Client: Here is my target, an RRM domain-containing plant protein: MTNSSVYVGNLHEGVNNRVLYDILIQAGYVIDLYIPYDMETNKHKGFAFVKYETKEIADYAVKLFSDIVILYEKTLKFAISRPMTTPNIPSRPSSNRRVYGK

And here is my starting nanobody: QVQLVESGGGVVQPGRSLRLSCAASGSISSFQVLGWYRQAPGKQRELVASILTRADITNYADSVKGRFTISRDNSKNTMYLQMNSLKPEDTAVYYCYAFGLSGSRDTFSDGTDYWGQGTQVTVSS

Predicted structure:
Amino acid sequence: MTNSSVYVGNLHEGVNNRVLYDILIQAGYVIDLYIPYDMETNKHKGFAFVKYETKEIADYAVKLFSDIVILYEKTLKFAISRPMTTPNIPSRPSSNRRVYGK
Amino acid sequence: QVQLVESGGGVVQPGRSLRLSCAASGSISSFQVLGWYRQAPGKQRELVASILTRADITNYADSVKGRFTISRDNSKNTMYLQMNSLKPEDTAVYYCYAFGLSGSRDTFSDGTDYWGQGTQVTVSS
């Protein structure tokens, strides 16, 4: 599997998984969408990561969305991102993936 | 485990500058996002600035945009926050922050937050 992950930044606090997903699928099939949340404040951290099916779709998404997607008067920022390859295994989760309804 | 240690805080007059440093015990290039948060007394901590390590894409809180600059030096394993034109409203404990995300070929694993212990910045006349 090639590098098919995209960073999405400059997210207003009102942006959630549903809103992002509905935009992101316009470039191609989304395998996973991860928005880190700060559980003490109950707010996301202003960025997200999306994994597309292929690197080609990820490249297309960055080109398609960059500088044109505006939510809550903030222009979203997109860039190819590679998964962390460090050998460190978290001793505990400190950035919880938001899970709603399930 | 990764340790983050801030330095550079202090007491300054309004309009002056400070530069905060955050030294990491591990390679900062291993994290996806680096950043600075701050917490004033009686308030929730808030994002001040962030940077995507692989593309140097930065984001700033509206209250600091144009005055603060986040940067990093991978060779020194250190990130910085240059704070210009400081205001009393900038008084807070400043925390450096790092986020690491890993995953399989099919899905992301849970990410990990790393926090420094904080450095006090006080802006008063």
């Amino acid at each position: 599997m090639t590098n098919s992950s995209v960073y999405v930044g400059n997210l207003h606090e009102g942006v959630n998984n549903r809103v992002l997903y509905d935009i992101l699928i316009q470039a191609g099939y989304v395998i996973d969408l991860y928005i880190p949340y700060d559980m003490e404040t109950n707010k996301h951290k202003g960025f997200a990561f999306v994994k597309y099916e292929t690197k080609e779709i990820a490249d297309y998404a960055v080109k398609l969305f960059s500088d044109i997607v505006i939510l809550y008067e903030k222009t979203l920022k997109f860039a190819i991102s590679r998964p962390m390859t460090t050998p460190n295994i978290p001793s505990r989760p400190s950035s919880n993936r938001r899970v709603y309804g399930k | 485990q990764v340790q983050l240690v801030e330095s550079g805080g202090g007491v300054v007059q309004p309009g002056r500058s400070l530069r905060l440093s955050c030294a990491a015990s591990g390679s900062i290039s291993s994290f996806q996002v680096l950043g600075w948060y701050r917490q004033a007394p009686g308030k929730q901590r808030e994002l001040v600035a962030s940077i995507l390590t692989r593309a140097d894409i930065t984001n700033y809180a509206d209250s600091v945009k144009g005055r603060f600059t986040i940067s990093r030096d991978n060779s020194k394993n250190t990130m910085y926050l240059q704070m210009n034109s400081l205001k009393p409203e900038d008084t807070a404990v400043y925390y450096c922050y790092a986020f690491g995300l890993s995953g399989s070929r099919d899905t992301f694993s849970d990410g990990t937050d790393y926090w420094g212990q904080g450095t006090q910045v006080t802006v008063s006349s």

Where do they meet?

Consultant: The modelled site covers the target's sheet, including Tyr7, Tyr34, Phe47 and Phe49, and neighbouring loops bearing Lys45 and Arg82. Every structure, gain, loss and tie here is a computational estimate, not a measurement. Numbering is sequential along each chain, not by antibody convention.

Client: Is Gln32→Leu in the binder's CDR1 bad news for binding?

Consultant: Yes, the prediction is weaker binding. Leucine still lies against target Phe49 but cannot make glutamine's hydrogen bond to the target's Arg82 backbone. Binder Leu101 also loses its contacts.

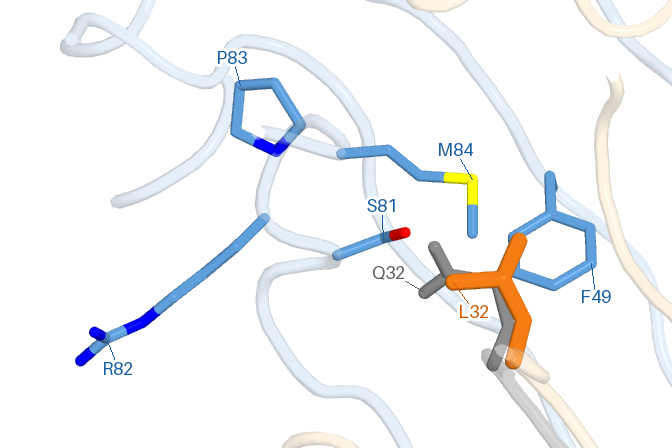
Gln32→Leu near target Phe49 and Arg82, with the old side chain gray, the new one orange and target residues blue. These views use one predicted model apiece and draw its polar contacts as dashes; only those that persist from model to model count as bonds in the text.

Client: After Thr107→Ala in CDR3, how well does it bind?

Consultant: Better, by prediction, so this becomes the best design so far. Both side chains only graze target Asp32 and Lys51, leaving the gain unexplained.

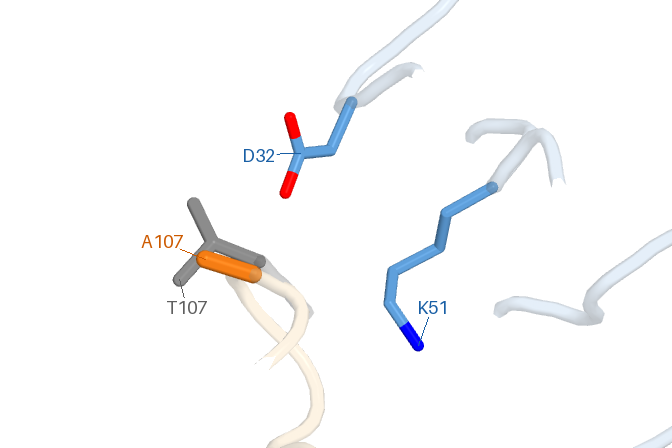
Thr107→Ala beside target Asp32 and Lys51.

Client: Could Ile57→Trp in CDR2 give a tighter hold?

Consultant: No, a much looser one is expected. Tryptophan keeps isoleucine's contact with target Lys77 and adds target Tyr7, but binder Asn59 loses its hydrogen bonds to both. The bulky ring probably crowds its neighbour.

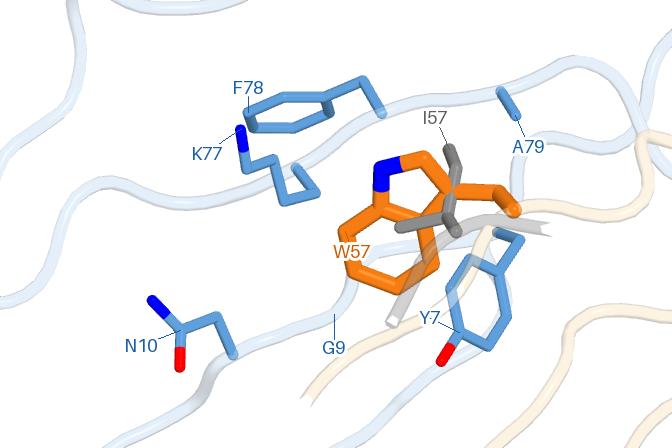
Ile57→Trp near target Tyr7 and Lys77.

Client: Should Ser102→Asn in CDR3 bind worse than the best design so far?

Consultant: Yes, it is predicted to. Serine brushes target Pro83, Met84 and Pro87, while asparagine finds no lasting contact. Binder Val33 also slips off target Tyr7 and Phe49.

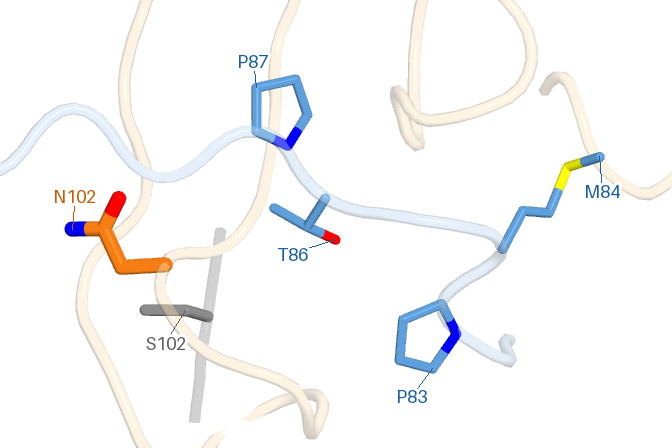
Ser102→Asn near target Pro83, Met84 and Pro87.

Client: Would Phe108→Tyr in CDR3 be preferred?

Consultant: No, the best design so far is expected to bind better. Phenylalanine nestles among target Ser5, Asp32, Tyr34, Phe49, Val50, Lys51 and Pro83; tyrosine retains only Lys51. The pocket seems unable to accommodate the hydroxyl.

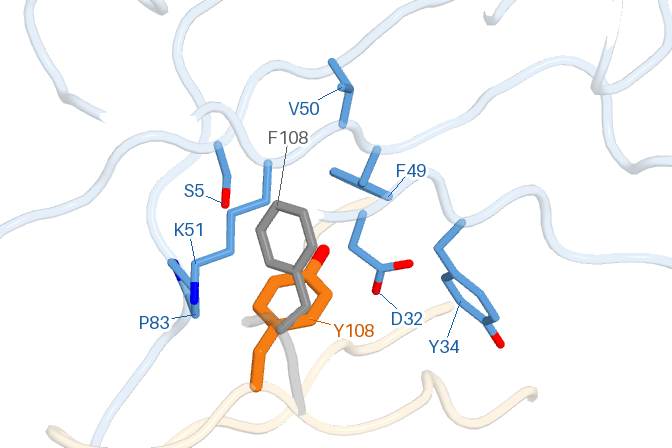
Phe108→Tyr with target residues including Tyr34, Phe49 and Lys51.

Client: Is Asn59→Phe in CDR2 likely to be harmful?

Consultant: Yes, the predicted loss is large. Asparagine hydrogen-bonds to target Tyr7 and Lys77, whereas phenylalanine merely leans on them. Binder Ile57 and Thr58 lose Lys77 too, suggesting this patch depends on precise polar pairing.

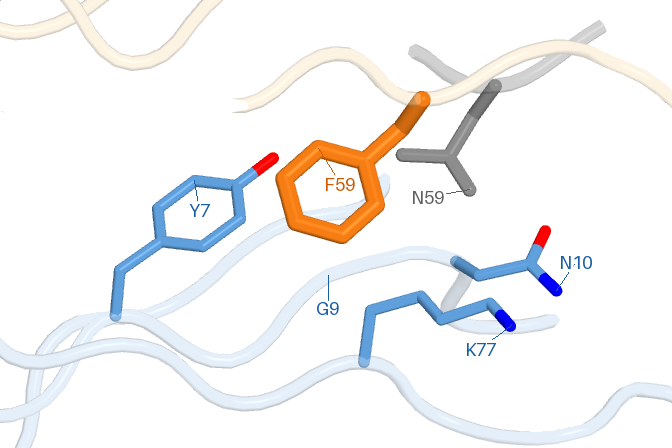
Asn59→Phe near target Tyr7, Asn10 and Lys77.

Client: Is Arg54→Gln in CDR2 bad news?

Consultant: No, predicted binding improves, and we carry it forward alongside Ala107. Arginine makes only glancing contact with target Ser81 and Arg82. Glutamine hydrogen-bonds to that serine and the Arg82 backbone, and probably relieves repulsion between positive charges. The binder's CDR3 also picks up target Arg98.

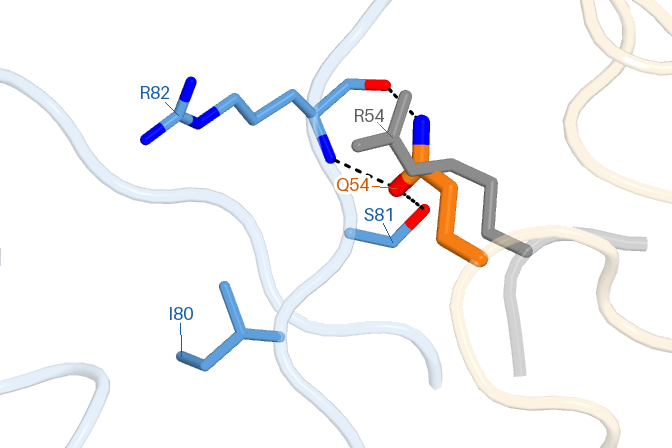
Arg54→Gln beside target Ser81 and Arg82.

Client: How well does it bind after Ser102→Val?

Consultant: Less well, by prediction. Serine skims target Pro83 and Met84; valine meets target Arg82 as the whole binder shifts. New hydrogen bonds form, but apparently cannot offset losses such as binder Gln32's hold on target Arg82 and Met84.

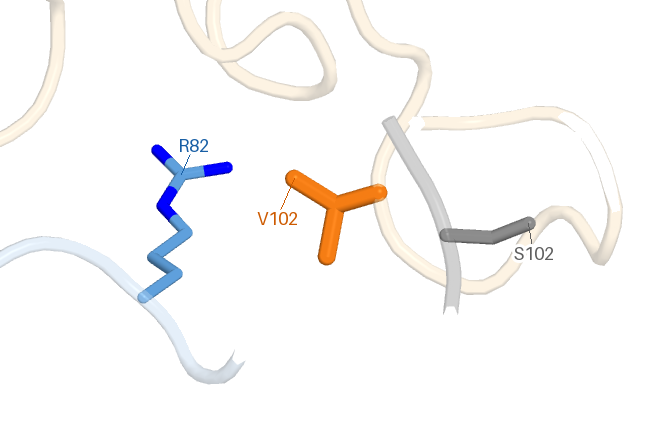
Ser102→Val near target Arg82, with the old binder overlaid on the new pose.

Client: Could Asp113→Tyr in CDR3 tighten the hold?

Consultant: No, the computed hold is far looser. Aspartate forms a salt bridge with target Lys45. Tyrosine rests against that lysine and target Phe47, but packing seems a poor substitute for the negative charge.

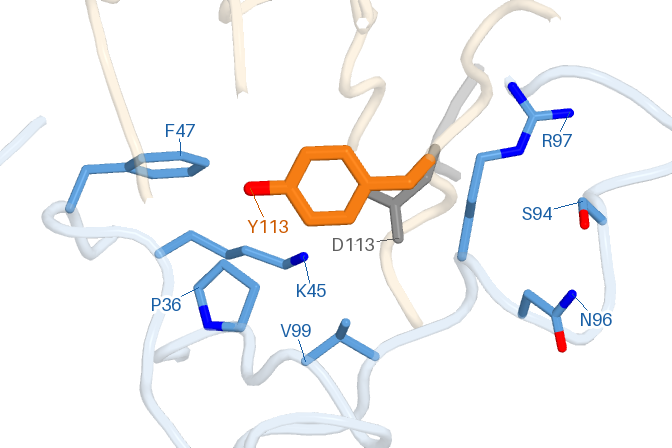
Asp113→Tyr near target Lys45 and Phe47.

Client: Should Leu101→Gly in CDR3 bind worse?

Consultant: Yes, that is the prediction. Leucine covers target Tyr34 and Phe49, and its backbone pairs with that of target Met84. Glycine keeps none of this and the binder moves, suggesting leucine helps anchor the loop.

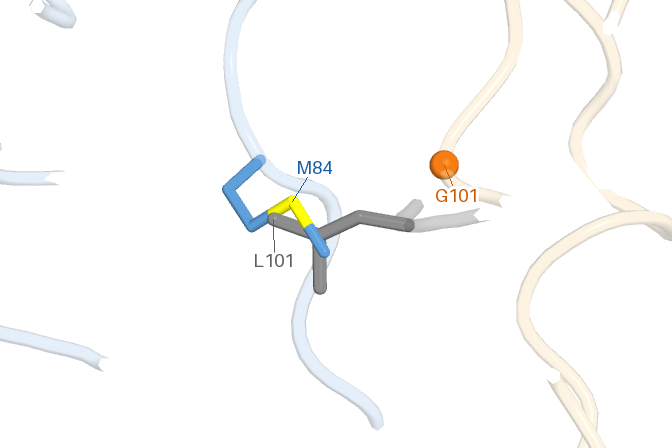
Leu101→Gly near target Met84, with the old binder overlaid on the new pose.

Client: Would Ser109→Ile in CDR3 be preferred?

Consultant: No, neither version is predicted to bind better, so serine stays. Its backbone hydrogen bond to target Arg98 disappears, as does binder Asp110's salt bridge there, so these links look dispensable.

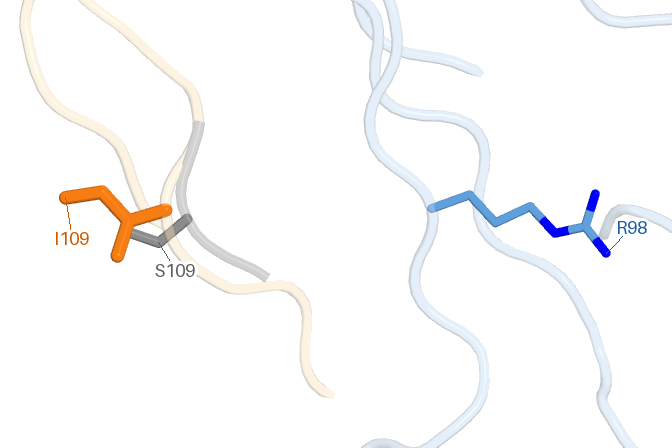
Ser109→Ile near target Arg98.

Client: Is Asp113→Glu likely to be harmful?

Consultant: No, it is computed to be neutral, and aspartate stays. Glutamate preserves the salt bridge to target Lys45. Set beside the tyrosine step, this suggests charge matters more than exact length.

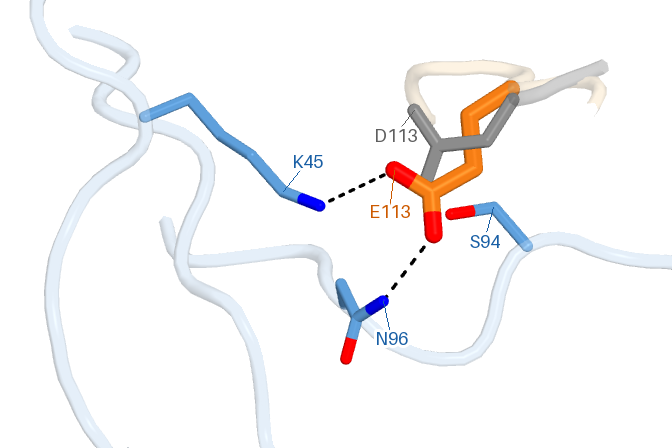
Asp113→Glu beside target Lys45.

Client: Is Gly103→Asn in CDR3 bad news?

Consultant: Neither good nor bad in the predictions, so we keep glycine, which scarcely reaches target Pro83. Asparagine packs there and hydrogen-bonds to target Lys51, but binder Ser104 loses its own bond to that lysine, perhaps an even trade.

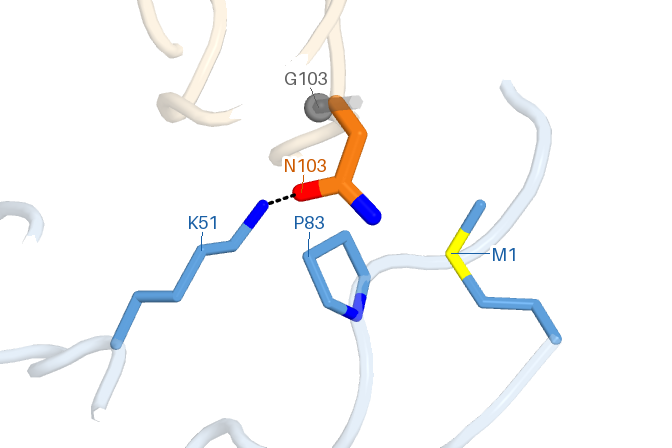
Gly103→Asn near target Lys51 and Pro83.

Client: How well does it bind after Ser102→Thr?

Consultant: About as well as before, by prediction, so serine remains. Threonine turns a light touch into packing against target Met84, Thr86 and Pro87, while some contacts elsewhere vanish. Unlike asparagine and valine, it retains a hydroxyl, which may explain the tolerance.

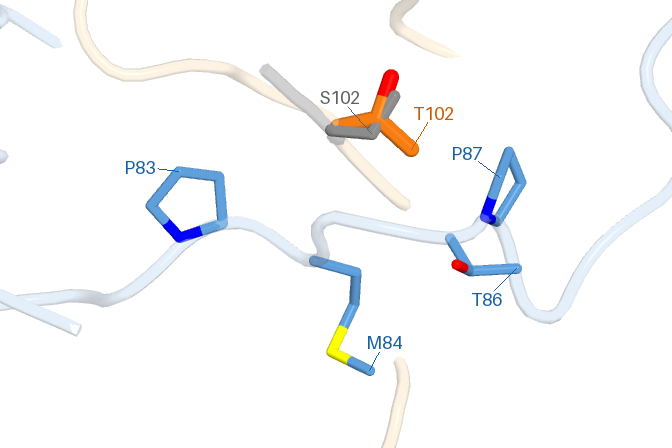
Ser102→Thr near target Met84, Thr86 and Pro87.

Client: Could Ser109→Gly give a tighter hold?

Consultant: No, the modelled hold is similar, and we leave it aside. Glycine drops the backbone bond to target Arg98 and just grazes target Tyr34. As with isoleucine, losing Arg98 appears to cost little.

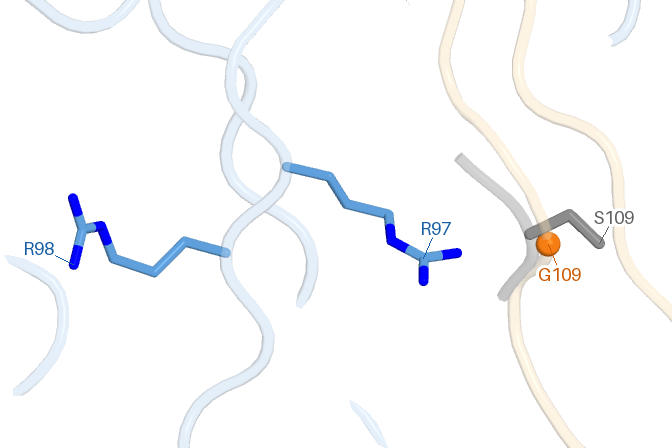
Ser109→Gly near target Arg97 and Arg98.

Client: Should Ser104→Ala in CDR3 bind worse?

Consultant: No, about the same is expected, so nothing changes. Alanine loses serine's backbone bond to target Lys51, while binder Gly103 gains one to target Met84, possibly compensating.

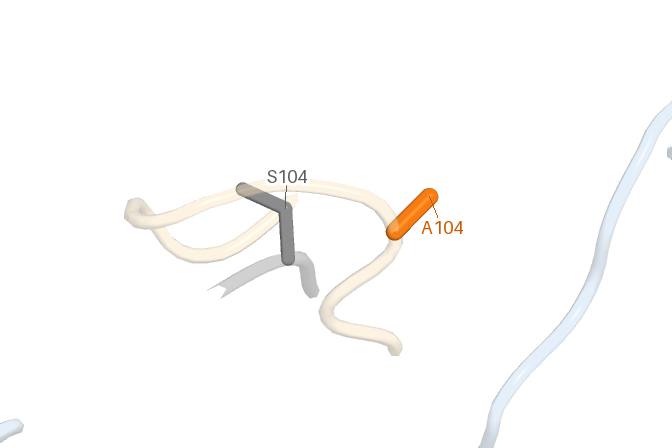
Ser104→Ala with the old binder overlaid on the new pose and no target residue close enough to draw.

Client: Would Leu52→Phe in CDR2 be preferred?

Consultant: Yes, it is predicted to bind better and joins the best design so far. Leucine packs against target Tyr7 alone; phenylalanine also reaches target Phe49, Ala79 and Ser81. Its broad ring plausibly covers the aromatic sheet better, although binder Val33 gives up contacts there.

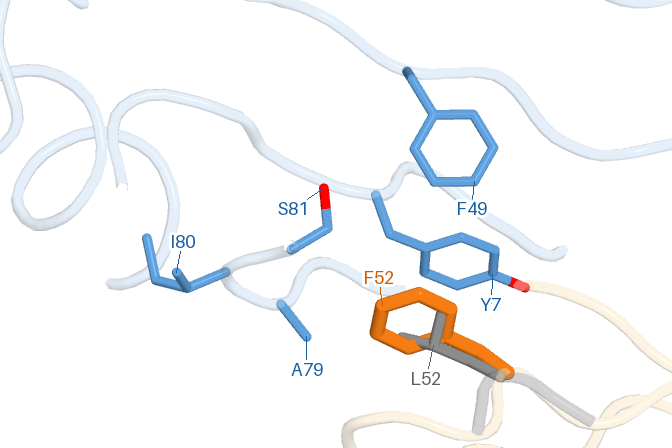
Leu52→Phe with target Tyr7, Phe49, Ala79 and Ser81.

Client: Is Ser104→Val likely to be harmful?

Consultant: No, the prediction is neutral, and serine stays. The hydrogen bond to target Lys51 survives, as it uses the binder's backbone. Given the alanine result too, this side chain seems to matter little.

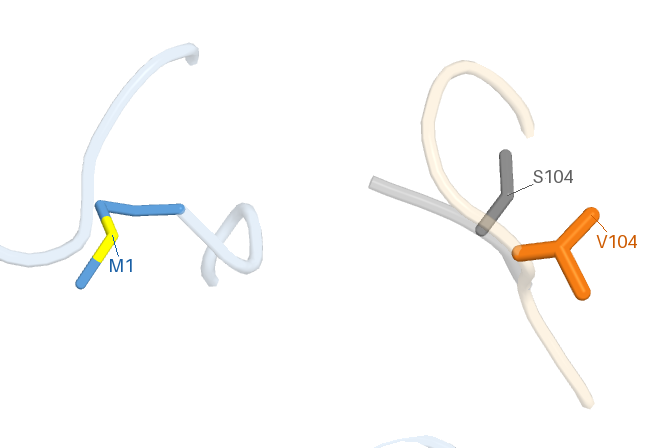
Ser104→Val near target Met1.

Client: Is Ala107→Ser bad news?

Consultant: No, predicted binding is about the same, so we keep alanine. Serine likewise only brushes target Asp32 and Lys51, plus Ile31. Both residues are smaller than the original threonine, which may suit this spot.

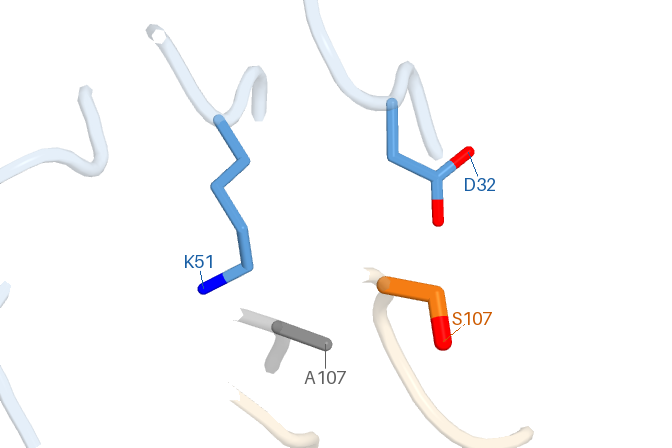
Ala107→Ser beside target Asp32 and Lys51.

Client: Which design is best overall?

Consultant: The one combining Leu52→Phe, Arg54→Gln and Thr107→Ala. It is predicted to bind far better than the start, with a confidently modelled interface.

Its sequence is: QVQLVESGGGVVQPGRSLRLSCAASGSISSFQVLGWYRQAPGKQRELVASIFTQADITNYADSVKGRFTISRDNSKNTMYLQMNSLKPEDTAVYYCYAFGLSGSRDAFSDGTDYWGQGTQVTVSS

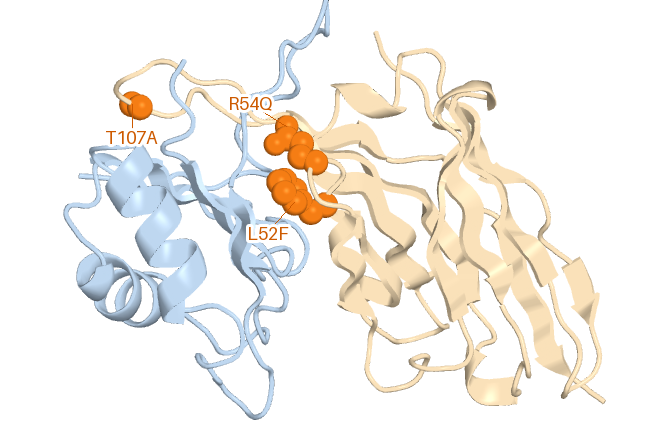
The final complex, with the target pale blue, the binder pale orange and side chains differing from the start as orange spheres.

Client: What does this target want from a binder?

Consultant: The predictions favor hydrophobic side chains across its aromatic sheet: binder Phe52 on target Tyr7 and Phe49, and binder Leu101 and Phe108 on target Tyr34 and Phe49. Binder Phe99 sits there too, though no step tests it.

Around that core they favor matched polar groups: binder Asn59 for target Tyr7 and Lys77, uncharged Gln32 and Gln54 by the target's Arg82 backbone, and an acid at binder position 113 for target Lys45. Serine or threonine suits binder position 102 and a small residue suits 107, while 103, 104 and 109 tolerate the replacements tried.

They argue against tryptophan at binder position 57, tyrosine at 108, glycine at 101, arginine at 54, and trading the polar partners at 32, 59 or 113 for greasy or aromatic groups. Extra packing is a poor bargain in these models when it displaces a well-placed hydrogen bond or salt bridge.